# Design review: a nanobody against (+)-neomenthol dehydrogenase

Target, (+)-neomenthol dehydrogenase from fabids (possibly a single domain): MHRWGSKETVVVVTGGNRGIGFEICRQLAGHGVTVVLTSRDESVGVESAKVLQEGGLMEVACHQLDILDPSSINQFADWLKENYGGLDILVSF

Starting nanobody, numbered sequentially along the chain: QVQLVETGGGLVQAGGSLRLSCAASGNTSSIKFMGWYRQAPGKQRELVAAIILHRIPLYADSVQGRFTISRDNAKNAVYLQMNSLTPEDTAVYFCNAQRRRSGSRFGIEEYWGQGTQVTVSS

Predicted complex (target, then binder):
């Protein structure tokens, strides 16, 4: 059957590059959950994910997402489907 | 369909405590996120606390150490114990749950309770 841990569960966090979103990403990844950190600014998101990865949370992925931009949403949804088959939980702020 | 019913709000003096309850009914077996958001007058709704995957608690920084979220799996309910309340905690508290649903965008369907008022007087 399926593997132990949370690799099969995908949690997406909006605004994961700052404040509460970043802390939530840290907490989730610390429990071994697959986390996709998102931010409106791609480069800021990459840096935030890198901070967590350098802290030992290597399975944190990141992607650009602006929940007010339909094009961004569609691109992210396609990327999610292709790389993870979708998501299980969306934490948004 | 999932229905969420909040209870436990009310008026309390600063420094006091309240316990909120949220009971889920309906198709609850696929719920992997249950939690609490709050909205104060003139402010945007914000996450307070949640339980993910039936066991992992998450907290906003502003409530860490003061609030405790817990789950009763037998009752399909989550509880928010709120201690050391201050006037800044005054808000309508909404229960939120997410269920996986095929065919929806991202595969997620959200449900919200009606909200319960928490008022902390100084």

All structures and outcomes here are predictions, and none rests on a binding measurement.

## 1. L53D

The CDR2 mutation L53D improved predicted binding. Leucine had packed against target T9 and I89, whereas aspartate hydrogen-bonded to T9. A polar partner probably suited this loop threonine better, even though binder Y37 lost its hydrogen bond to the backbone of target S92. The variant became the incumbent.

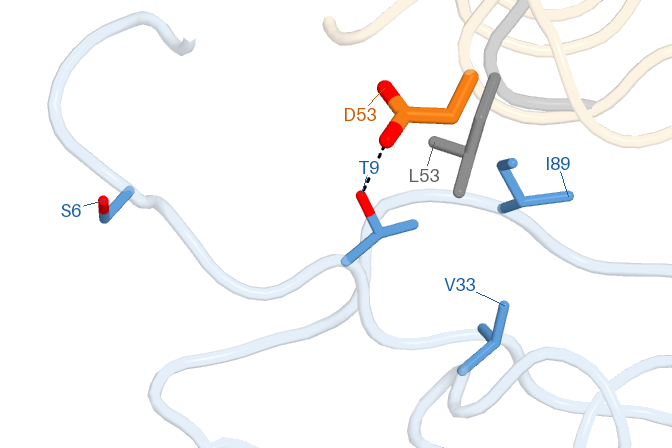
L53D near target T9 and I89, with the old side chain gray, the new one orange and target residues blue. These views use one predicted model apiece and draw its polar contacts as dashes; the discussion ignores those that don't recur across predictions.

## 2. K32F and L58I

The calculation disfavored K32F in CDR1 combined with L58I in CDR2. Phenylalanine still touched target I89 but could not keep lysine's salt bridge to target D88, and binder R100 lost its bond to the target L87 backbone. I58 retained leucine's contacts, making the missing charge the likelier cause, though neither mutation was tested alone.

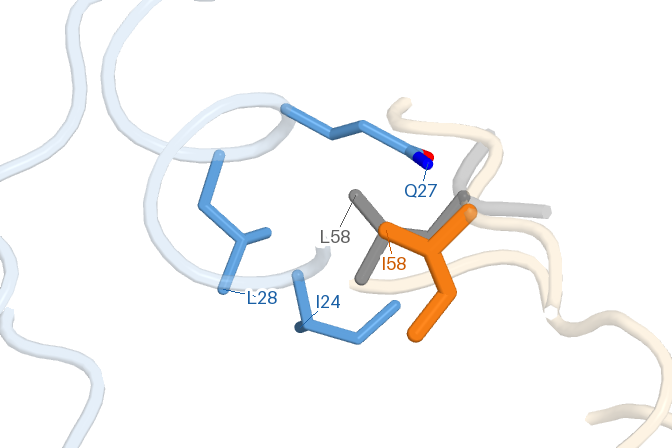
L58I beside target I24, Q27 and L28.

## 3. D53L and R55T

Together, the CDR2 mutations D53L and R55T reduced predicted binding. Restoring leucine gave up the hydrogen bond to target T9, consistent with variant 1. Threonine removed a positive charge near target R3 but made no lasting contact, and any relief of repulsion was evidently insufficient.

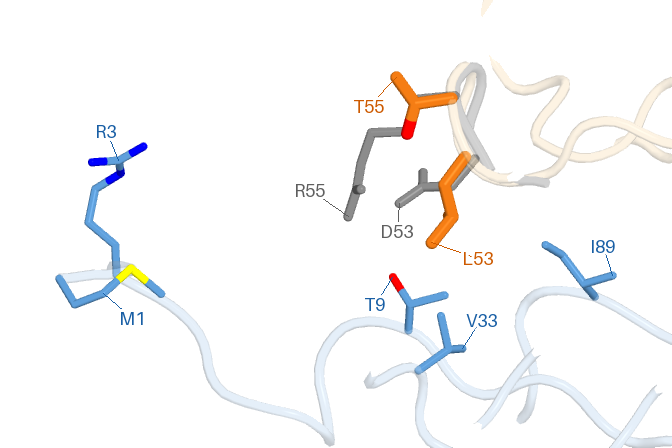
D53L and R55T with target R3, T9 and I89.

## 4. I108V

I108V, in CDR3, was favored by the calculation. Isoleucine had rested on target L87 and D88; valine met a wholly hydrophobic set, L87, I89 and L90. Binder R100 also moved its backbone hydrogen bond from target L87 to G85 and gained contact with G86. The smaller side chain may have let CDR3 settle more closely. This variant, retaining D53, became the incumbent.

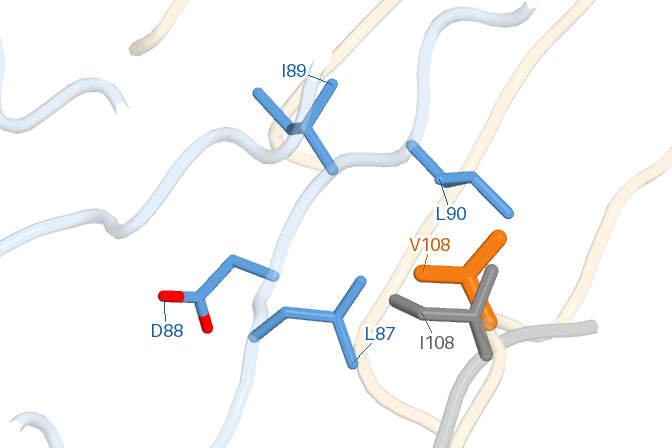
I108V against target L87, D88, I89 and L90.

## 5. R100K and G107L

Predicted binding was sharply reduced by R100K with G107L, both in CDR3. Lysine preserved the salt bridge to target D88 but lost arginine's backbone bond to G85 and its packing on G86 and L87. L107 found no steady partner. Charge alone appeared insufficient, although replacing glycine may also have strained the loop.

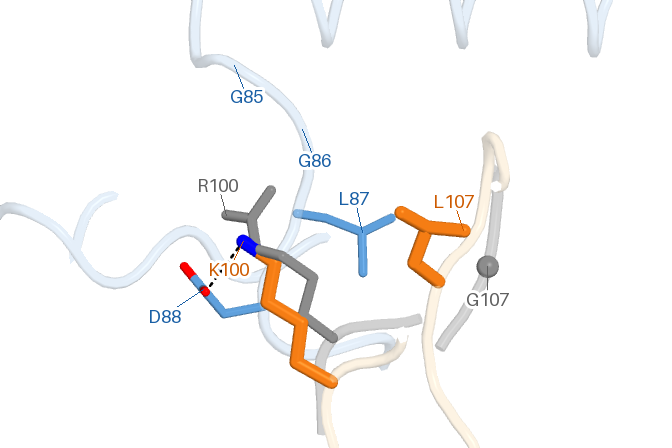
R100K and G107L beside the target loop from G85 to D88.

## 6. I56T and R100L

The calculation strongly disfavored I56T in CDR2 paired with R100L. Threonine still touched target H31, but leucine could form neither the salt bridge to target D88 nor the bond to G85. The pose shifted, and binder F106 left target I73 and F76. Losing arginine was a plausible cause, though not an isolated one.

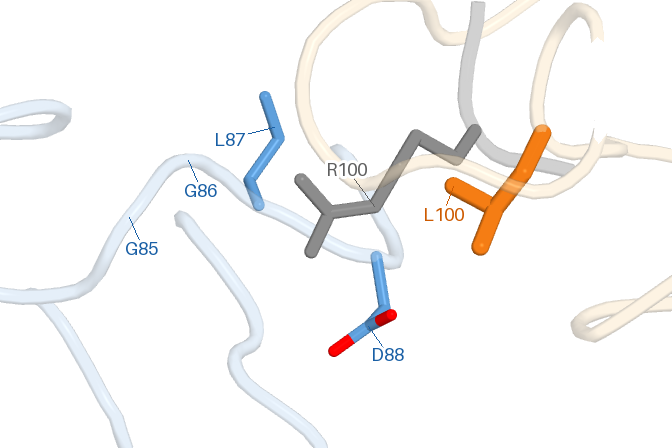
R100L with target G85, G86, L87 and D88.

## 7. L58E

L58E reduced predicted binding. Leucine had covered I24, Q27 and L28 on a target helix, and glutamate reached only I24 and Q27. Binder Y59 also lost its backbone hydrogen bond to Q27. A carboxylate was probably a poor match for this largely nonpolar patch.

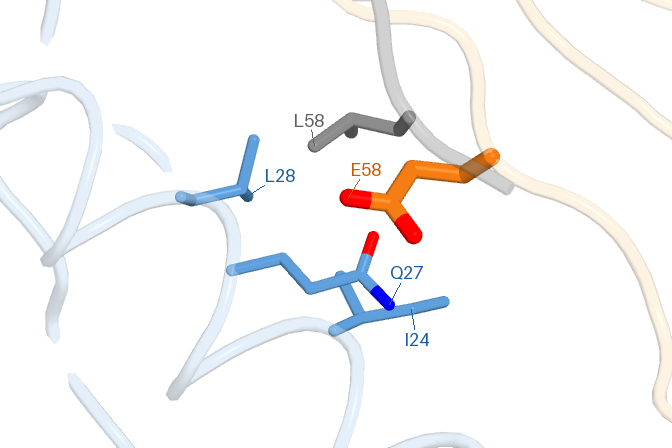
L58E against target I24, Q27 and L28.

## 8. I56N and Q98D

I56N with the CDR3 mutation Q98D was heavily disfavored by the calculation. Previously, I56 had packed on target H31 and Q98 had hydrogen-bonded to the backbone of target L90. The variant could not be placed reliably, so its contacts offered no explanation and neither mutation could be singled out.

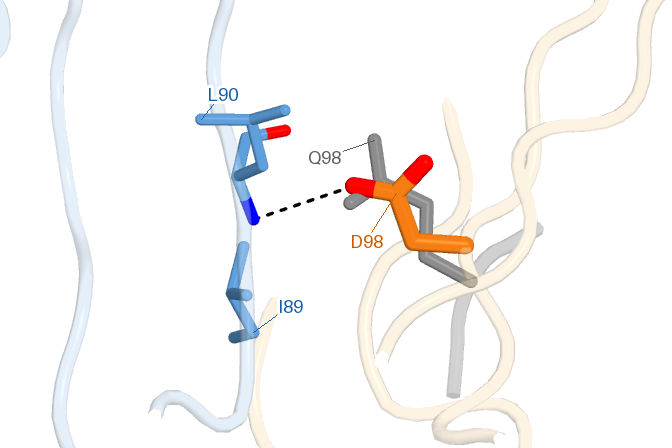
Q98D near target I89 and L90.

## 9. Y59Q

Predicted binding was essentially unchanged by Y59Q in CDR2. Both residues hydrogen-bonded to target Q27 through their own backbone, which probably explained why the side chain mattered little. The incumbent kept tyrosine.

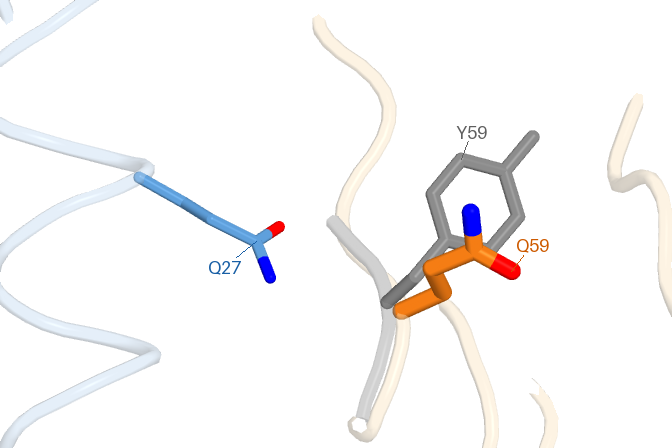
Y59Q beside target Q27.

## 10. D53E

D53E left predicted binding about the same. Glutamate, like aspartate, touched and hydrogen-bonded to target T9, suggesting that either carboxylate length could serve. D53 stayed in the incumbent.

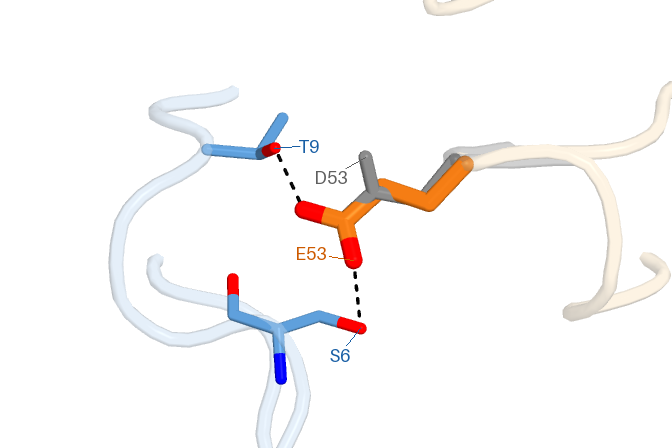
D53E near target S6 and T9.

## 11. I52T and D53S

Combining I52T and D53S in CDR2 greatly reduced predicted binding. The original residues had packed on target I89 and bonded to target T9, respectively. Losing nonpolar surface and a carboxylate together may have unseated the loop, but the variant's position was too uncertain to show this.

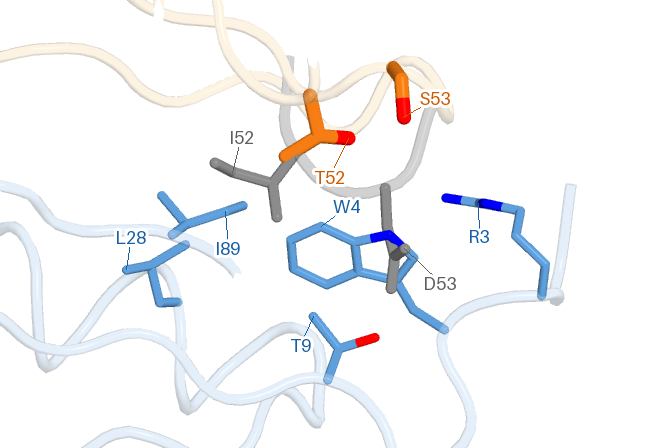
I52T and D53S with target T9, L28 and I89.

## 12. F106L

The CDR3 mutation F106L was disfavored by the calculation. Phenylalanine had reached from target I73 and F76, on a helix, across to L87 and L90. Leucine kept only the helix contacts and was apparently too small to span this hydrophobic surface.

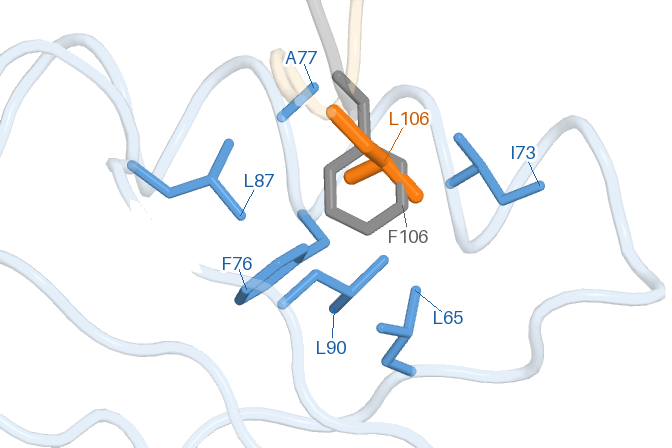
F106L among target I73, F76, L87 and L90.

## 13. R105A

With R105A in CDR3, predicted binding was practically unchanged. Arginine had held no persistent contact in the incumbent. Alanine touched target A77 and K81, while binder F106 gained target A77 but lost L87. These exchanges may have canceled out, and arginine was retained.

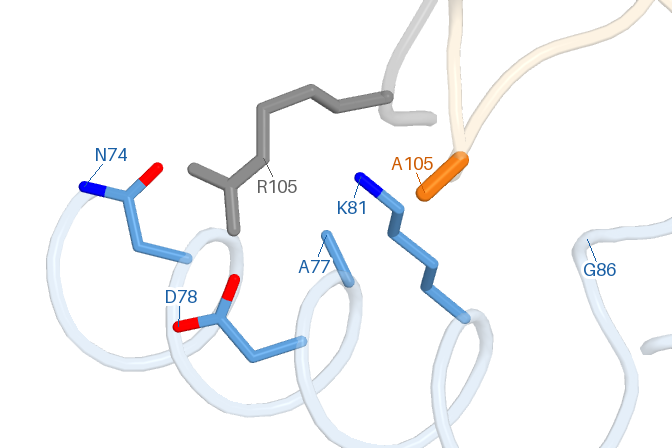
R105A near target A77, D78 and K81.

## 14. L58Y and F106L

L58Y together with F106L reduced predicted binding severely. L106 again missed target L87 and L90, and Y58 lost target L28. Since F106L alone had cost less, tyrosine probably added to the penalty, perhaps by fitting the helix poorly.

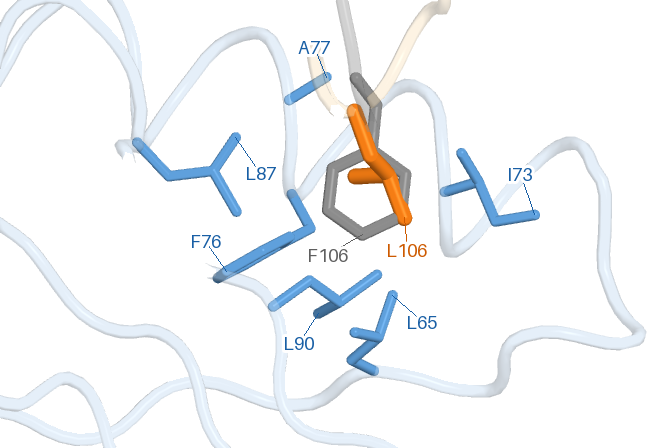
F106L with target I73, F76, L87 and L90.

## 15. I52Q

The calculation strongly disfavored I52Q. Isoleucine had packed against target I89, and with glutamine no dependable binding arrangement emerged. A polar amide may have been unsuitable beside that hydrophobic strand residue, a reading that also fitted variant 11.

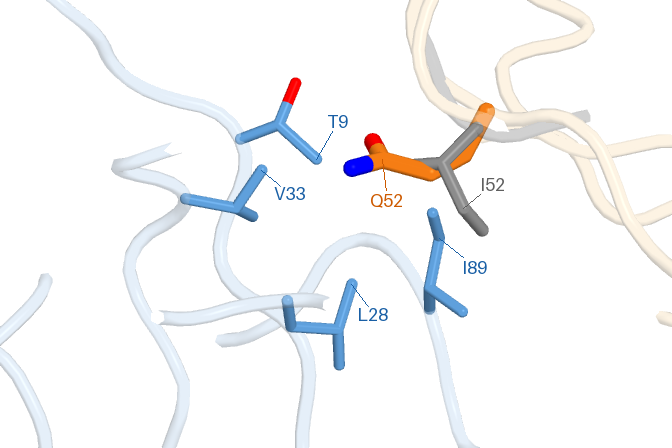
I52Q, laid onto the earlier design's pose, near target L28 and I89.

## 16. I56L and R99A

A large reduction in predicted binding followed I56L with the CDR3 mutation R99A. Leucine kept the contact with target H31, and R99 had only grazed target D88, so the direct contacts explained little. Elsewhere, binder R100 lost target G85 and G86, and binder F106 lost target L90, hinting at a rearranged CDR3.

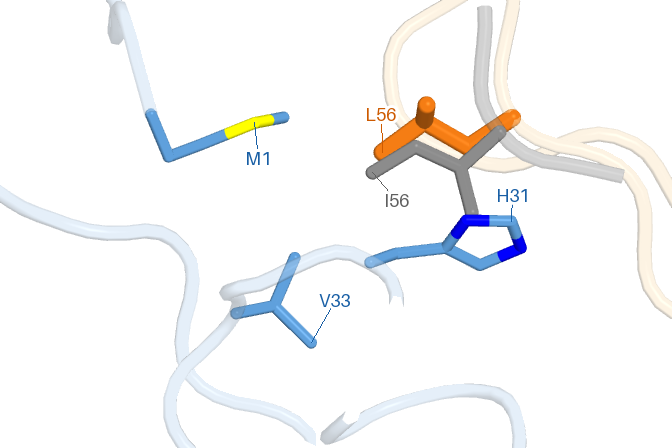
I56L near target H31 and V33.

## 17. I52V and L58I

I52V with L58I improved predicted binding. V52 kept target I89 and added L28, while I58 held target I24 and L28 but released Q27. Binder R105 gained a hydrogen bond to the target N74 backbone. The two branched side chains may have fitted better around L28, but their separate contributions were unresolved. Both entered the incumbent.

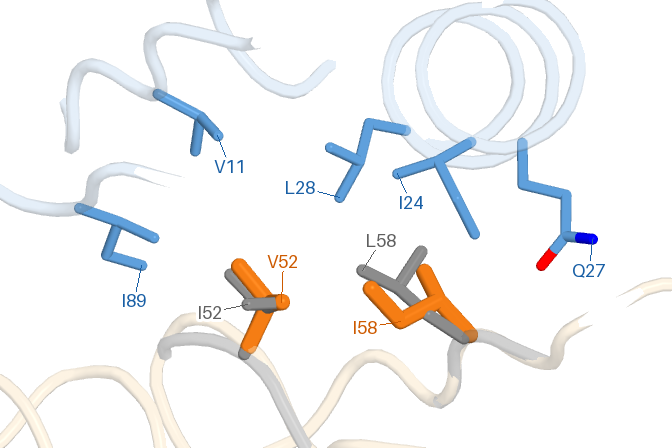
I52V and L58I with target I24, Q27, L28 and I89.

## 18. V52W

V52W was strongly disfavored by the calculation. Tryptophan kept target L28 and reached V11 but lost I89. The pose moved, separating binder K32 from target T9 and binder L47 from target F93. The indole was probably too bulky for the site, and valine stayed.

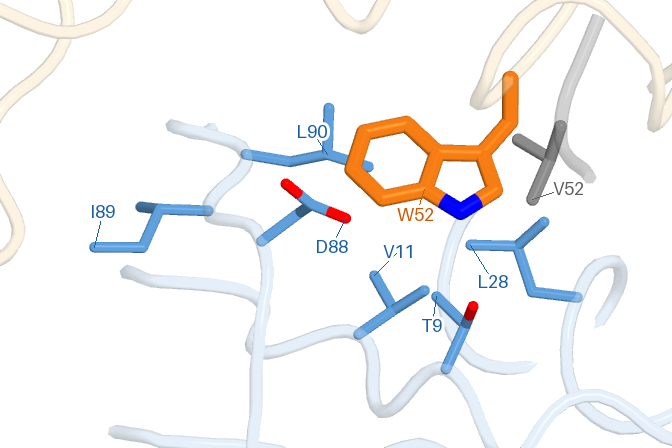
V52W among target V11, L28 and I89.

## Final design and what the predictions favor

The best design was variant 17, carrying I52V, L53D, L58I and I108V. Its predicted binding was greatly improved over the start, and its interface was modelled with confidence.

Final sequence: QVQLVETGGGLVQAGGSLRLSCAASGNTSSIKFMGWYRQAPGKQRELVAAIVDHRIPIYADSVQGRFTISRDNAKNAVYLQMNSLTPEDTAVYFCNAQRRRSGSRFGVEEYWGQGTQVTVSS

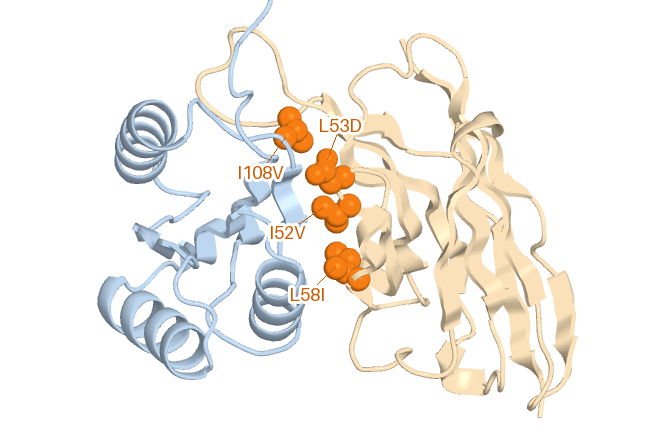
The final complex, with the target pale blue, the binder pale orange and side chains that differ from the start as orange spheres.

The predictions favored compact aliphatic side chains on the target's hydrophobic surface: binder V52 on L28 and I89, I58 on I24 and L28, and V108 on L87, I89 and L90. Binder position 106 preferred phenylalanine to leucine, apparently to bridge target I73 and F76 with L87 and L90. Binder F33 and framework L47 added packing but were never varied.

Among polar contacts, the calculation favored a carboxylate at binder position 53 for target T9. The best design also kept K32 and R100 paired with target D88, with R100 bonding to the target G85 backbone. Variants replacing either, or binder I56, Q98, R99 or G107, all fared worse, but always carried a second mutation. Binder positions 59 and 105 each tolerated a substitution, although R105 later formed a salt bridge with target D78 in the final design.

The predictions argued against polar or very bulky residues at binder position 52, glutamate and probably tyrosine at 58, shrinking F106, and giving up the interactions around target D88.